# Shaping an antibody against a FeoA-like domain

The target is a FeoA-like domain-containing protein from the FCB group of bacteria, a relative of small proteins involved in ferrous iron uptake. The site spans two helical segments, a short strand and neighbouring loops, mixing nonpolar patches with positive charges.

Target sequence: MERVNLTMMKSGDRGTVTEINGGQRVKARLGALGIRPGAKITKKSSQLLRGPVTIGMGNTQAAIGFGMAKKIIVDLEQ

Starting antibody Fv: VH: EVQLVESGGGLIQPGGSLRLSCAASGFTFSSYDMSWVRQAPGKGLEWVSVILDNGETGYADSVKGRFTISRDNSKNTLYLQMSSLRAEDTAVYYCARDESVNMDYWGQGTMVTVSS VL: DIQMTQSPFTLSASVGDRVTITCRASQSILLDLNWYQQKPGKAPKLLIYAADNLESGVPSRFSGSESGTDFTLTISSLQPEDFATYYCQQTFTGKYTFGQGTKVEIK

All structures and binding outcomes here come from computation, not experiment. Numbering is sequential along each chain. Antibody residues are marked heavy-chain or light-chain, and unmarked residues belong to the target. Each variant is compared with the baseline, the best design up to that point.

## The nonpolar patch and its charged rim

The first variant combines heavy-chain G58K with light-chain L30H and F92Y. The original glycine grazes L49, the leucine rests against R29, L33 and M68, and the phenylalanine covers P52, A63, I64 and G65. Predicted affinity decreases sharply, and no reliable pose emerges. Polar groups may suit this largely nonpolar patch poorly, though the added lysine could also be responsible.

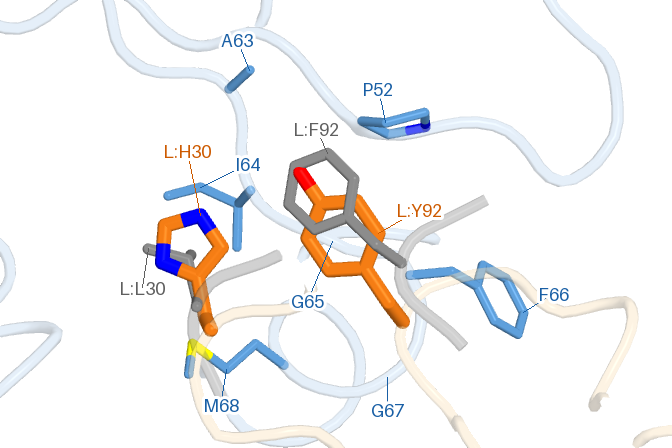
Light-chain F92Y and L30H near target P52, A63, I64 and M68, with old side chains gray, new ones orange and target residues blue. Throughout, dashed lines are the polar contacts of just the one model drawn; the text follows the consensus of the predictions, so the two can differ.

Next, heavy-chain S100F replaces a serine that hydrogen-bonds to K70, while light-chain L30M replaces the leucine against R29, L33 and M68. The pair is predicted to bind worse, and its placement is uncertain. Phenylalanine cannot make the serine's side-chain hydrogen bond, and methionine is more flexible than leucine, so either could contribute.

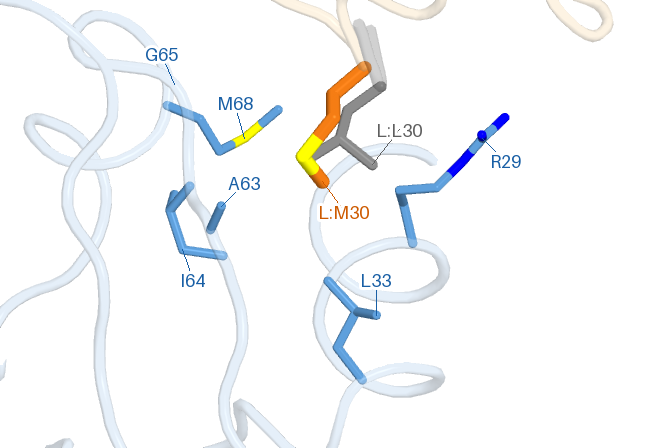
Light-chain L30M beside target R29, L33, I64 and M68.

Heavy-chain V101T alters a valine touching F66, and light-chain T93D a threonine touching P52. Predicted affinity holds steady. The new threonine meets G67 instead, and the aspartate stays against P52. Light-chain D52 and Y96 gain packing against R25 and R50, respectively. Both edited positions seem to tolerate more polarity, unless their effects cancel.

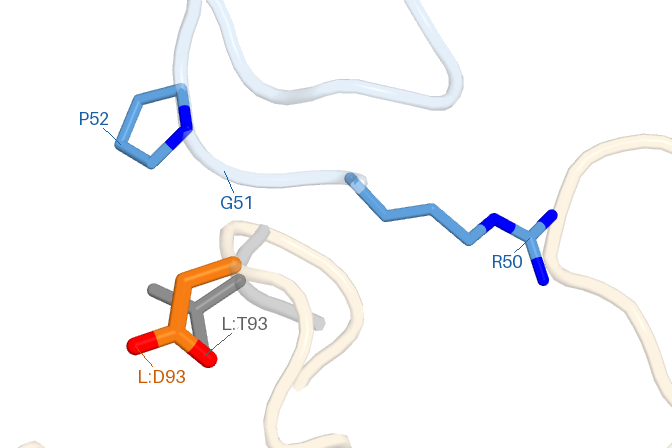
Light-chain T93D near target R50, G51 and P52.

Heavy-chain G58K, at the glycine grazing L49, now accompanies light-chain L31A and D52S. The leucine lies across R25, V26 and R29, and the aspartate forms a salt bridge with R25. The modelled interface deteriorates badly, leaving no trustworthy pose. Removing packing and a negative charge while adding a positive one plausibly clashes with this arginine-rich site, but the effects cannot be separated.

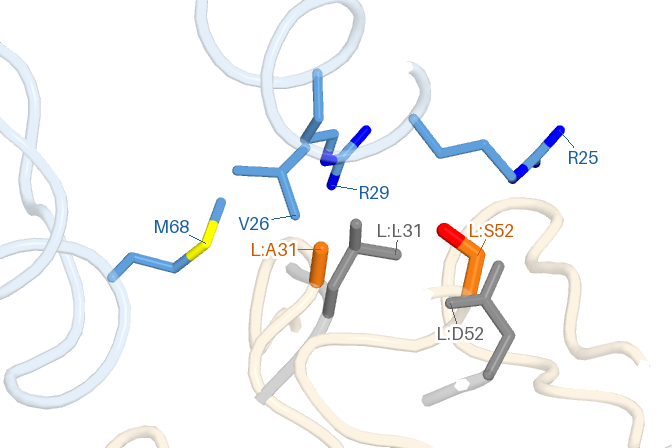
Light-chain L31A and D52S with target R25, V26 and R29.

Heavy-chain D33Q and S100Q change the aspartate paired with R50 and the serine bonded to K70. Together they are predicted to diminish binding greatly, and the complex cannot be modelled with confidence. Glutamine can hydrogen-bond but cannot form a salt bridge, making the lost charge a reasonable, if unisolated, suspect.

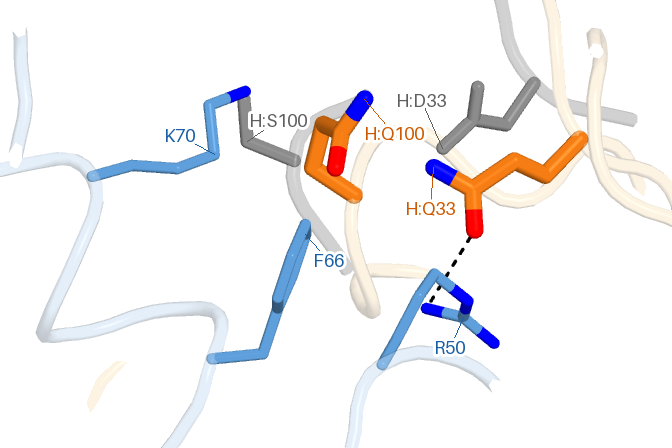
Heavy-chain D33Q and S100Q with target R50, F66 and K70.

## Around the edges of the site

Heavy-chain T57I, at a threonine just reaching L49, is paired with heavy-chain V101T, at the valine against F66. The modelled interface is about as good as before. Isoleucine still only skims L49, and the new threonine has no consistent partner. Heavy-chain E56 gains packing on L48 and a hydrogen bond to the L49 backbone, which may offset the lost contact.

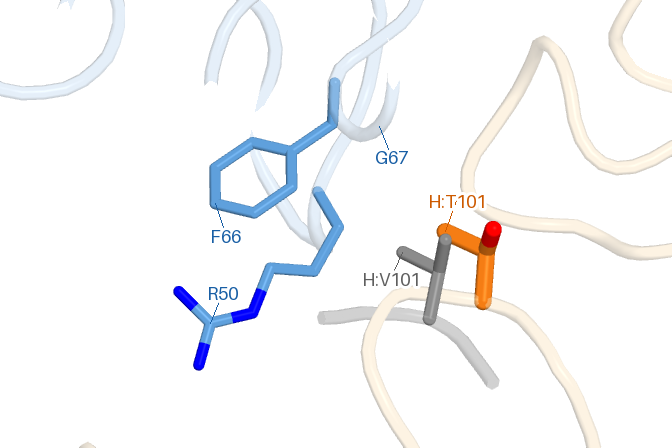
Heavy-chain V101T near target R50, F66 and G67.

Light-chain D32N changes an aspartate that only brushes G65, G67 and M68. Predicted affinity decreases steeply, with no dependable pose. Such light contacts do not explain the loss. Since asparagine is nearly the same size, the charge probably matters, perhaps by complementing the start of the target helix or by organising the antibody loop.

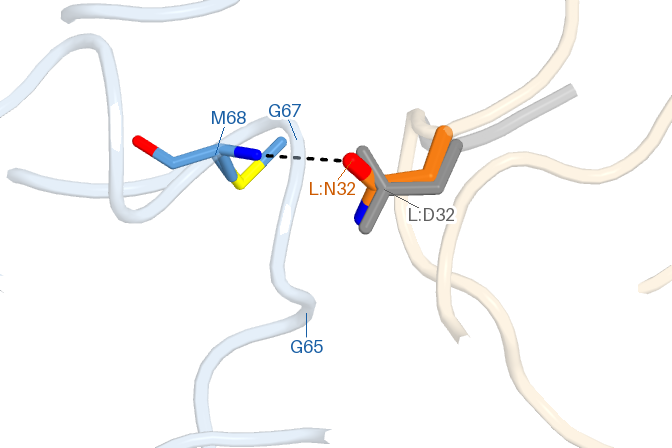
Light-chain D32N beside target G65, G67 and M68.

Light-chain E55A replaces a glutamate with no lasting target contact, alongside light-chain T93D at the threonine against P52. This variant is predicted to bind better, and both substitutions enter the baseline. The alanine stays clear of the target and the aspartate still touches P52, so the contacts offer no explanation. Light-chain T93D appeared earlier in a neutral pair, but neither substitution is tested alone.

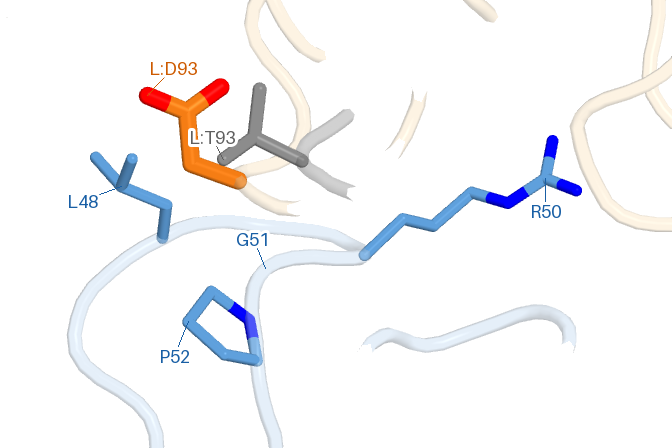
Light-chain T93D with target L48, R50, G51 and P52.

## The loops facing R50, P52 and K70

Light-chain D93E lengthens the newly installed aspartate on P52. Predicted affinity is essentially unchanged. The glutamate only grazes Q47 and P52, suggesting that close packing here is dispensable. Elsewhere, heavy-chain D53 replaces heavy-chain D98 as a salt-bridge partner of R50, and light-chain D32 settles against M68.

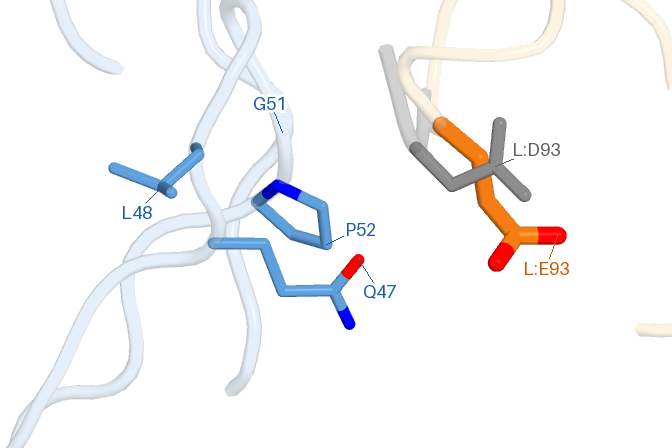
Light-chain D93E near target Q47, L48, G51 and P52.

Heavy-chain S100W puts tryptophan in place of the serine hydrogen-bonded to K70. The modelled interface deteriorates. The ring contacts F66 and K70, but the hydrogen bond is gone. Heavy-chain E56 also leaves L49, and R50 makes the same exchange of partners. As with phenylalanine earlier, a bulky ring may fit this polar edge poorly.

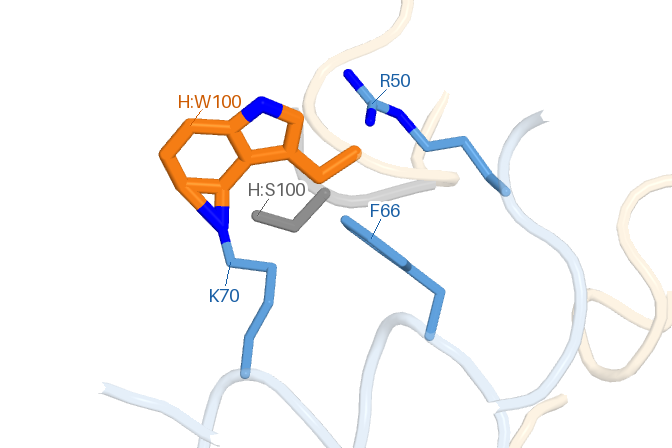
Heavy-chain S100W beside target R50, F66 and K70.

Light-chain G94H adds a side chain where glycine skims L49, R50 and G51. It makes little difference to predicted binding. Histidine packs against L49 while heavy-chain E56 loses its contact there, possibly an even trade. Again, R50 switches from heavy-chain D98 to heavy-chain D53, and light-chain D32 meets M68.

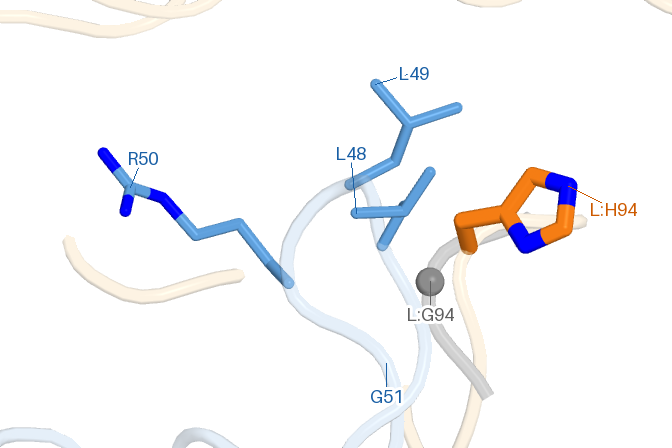
Light-chain G94H with target L48, L49, R50 and G51.

Light-chain F92H swaps the ring lying over P52, A63 and G65 for a smaller, more polar one. Predicted affinity decreases. Histidine keeps P52 and G65 but no longer packs against A63, suggesting that this surface prefers a broad, nonpolar ring.

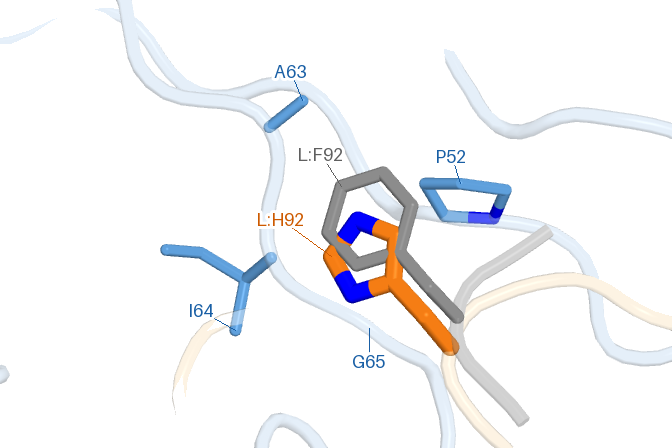
Light-chain F92H against target P52, A63, I64 and G65.

Heavy-chain L52V shortens the leucine against L49 and R50. The modelled interface improves, and the valine joins the baseline. It retains both contacts, perhaps fitting the loop more compactly. R50 again trades heavy-chain D98 for heavy-chain D53, and light-chain D32 packs on M68. Those shifts also occur in neutral variants, so they are unlikely to explain the gain by themselves.

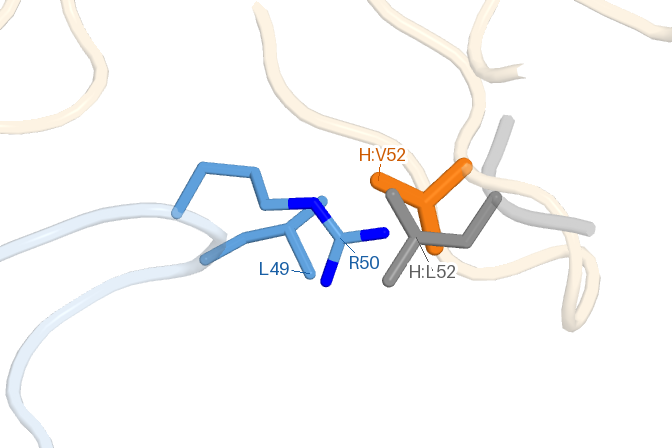
Heavy-chain L52V beside target L49 and R50.

## Across the helices and strand

Heavy-chain S100W returns with light-chain L30W and D93I. The outgoing serine bonds to K70, the leucine nestles against L33, I64 and M68, and the aspartate lightly touches R50, G51 and P52. The combination is predicted to bind far worse and yields no credible pose. The heavy-chain tryptophan was already unfavourable alone, and a second may overcrowd the leucine's niche.

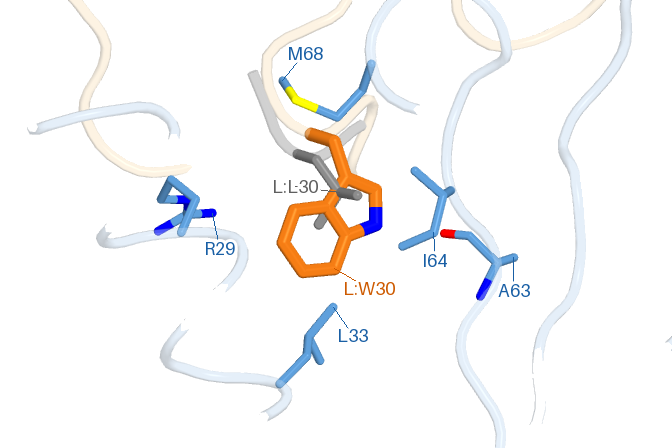
Light-chain L30W among target R29, L33, A63, I64 and M68.

Light-chain F92L and G94S alter the ring over P52, A63 and G65 and the glycine whose backbone now hydrogen-bonds to that of R50. Predicted affinity decreases substantially. The leucine retains only P52, and the serine touches L49 without the backbone bond. Light-chain D32 gains a hydrogen bond to the G65 backbone, but packing elsewhere on L49, M68 and R25 is lost. Since histidine was tolerated in place of the glycine, the missing ring is the likelier cause, though the pair leaves this open.

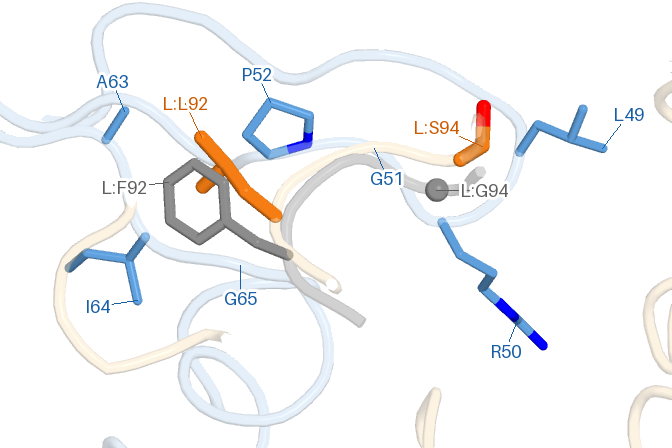
Light-chain F92L and G94S near target L49, R50, P52, A63 and G65.

Light-chain L31D brings a negative charge to the leucine position spanning R25, V26 and R29. It is predicted to diminish binding markedly. The aspartate forms a salt bridge with R29 and touches M68, but abandons R25 and V26. Other contacts rearrange: light-chain L30 leaves L33, and K70 exchanges its hydrogen bond with heavy-chain S100 for a salt bridge with heavy-chain D33. Arginines have nonpolar stems, and covering those along with V26 appears to be worth more than the new charge pairing.

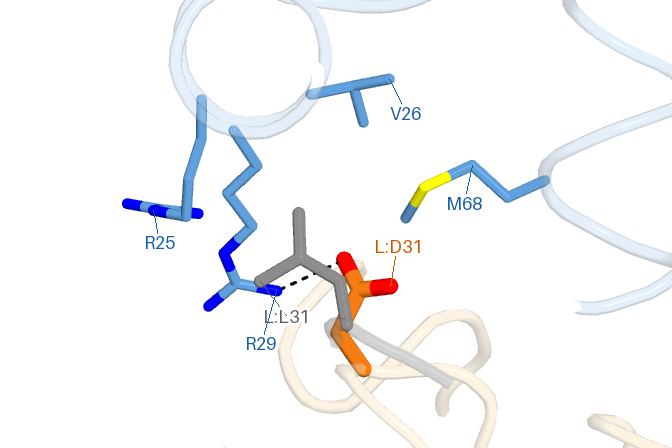
Light-chain L31D with target R25, V26, R29 and M68.

Heavy-chain D98L and light-chain L33V and A51F all change residues that have no steady target contact in the baseline. Predicted affinity increases, and all three are kept. Only the phenylalanine engages the target, packing against R25. Heavy-chain V101 adds G67 and light-chain F92 adds I64, while heavy-chain E56 leaves L49, light-chain D32 loosens from M68, and heavy-chain S100 loses its bond to K70. An aromatic ring is a good partner for arginine, but the other substitutions could help by reshaping their loops.

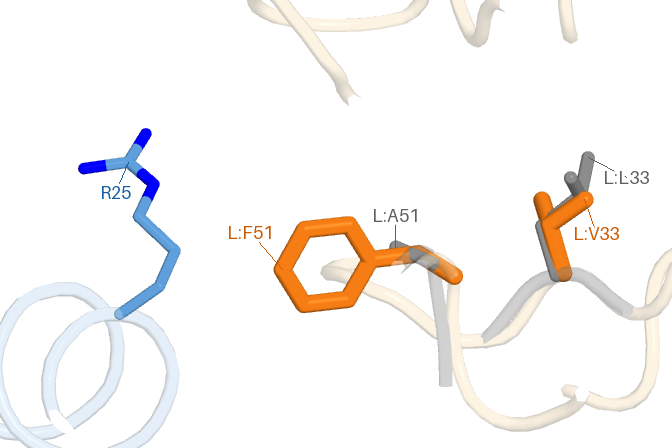
Light-chain A51F and L33V, shown with target R25.

## What the target wants

This last variant is the best overall, with a confidently modelled interface and much better predicted binding than the start. It carries heavy-chain L52V and D98L, plus light-chain L33V, A51F, E55A and T93D.

Final sequence: VH: EVQLVESGGGLIQPGGSLRLSCAASGFTFSSYDMSWVRQAPGKGLEWVSVIVDNGETGYADSVKGRFTISRDNSKNTLYLQMSSLRAEDTAVYYCARLESVNMDYWGQGTMVTVSS VL: DIQMTQSPFTLSASVGDRVTITCRASQSILLDVNWYQQKPGKAPKLLIYAFDNLASGVPSRFSGSESGTDFTLTISSLQPEDFATYYCQQTFDGKYTFGQGTKVEIK

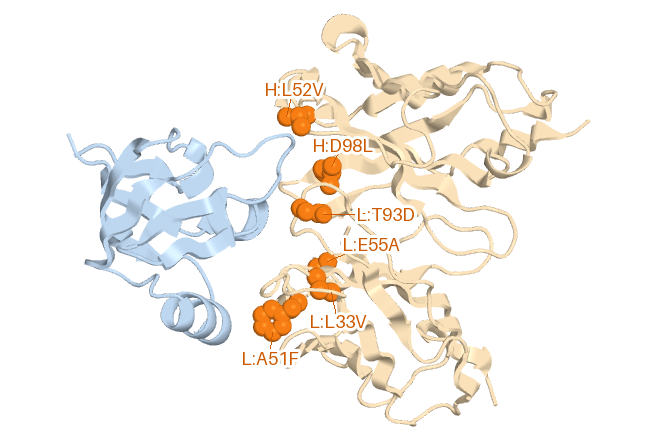
The final complex, with the target pale blue, the antibody pale orange and side chains that differ from the start as orange spheres.

The predictions favor a nonpolar centre. Light-chain F92 spreads its ring over P52, A63, I64 and G65, light-chain L30 fits against L33, I64 and M68, and light-chain L31 covers R25, V26, R29 and M68. A compact heavy-chain V52 suits L49 and R50. Light-chain F51 adds a ring against R25, although its individual contribution is unknown.

Around that centre, the models favor acidic partners for the arginines: heavy-chain D33 and D53 for R50, and light-chain framework E66 for R25 and R29. Light-chain D32 is worth preserving despite its sparse contacts. Light-chain positions 93 and 94 appear more forgiving, as does heavy-chain V101, which lies against F66 and G67.

The predictions argue against neutralising light-chain D32, trading light-chain L31 for a charge, shrinking light-chain F92 or making it more polar, and placing a large ring at heavy-chain position 100. They also caution against replacing light-chain L30 or putting lysine at heavy-chain position 58, though those changes are only seen in combination.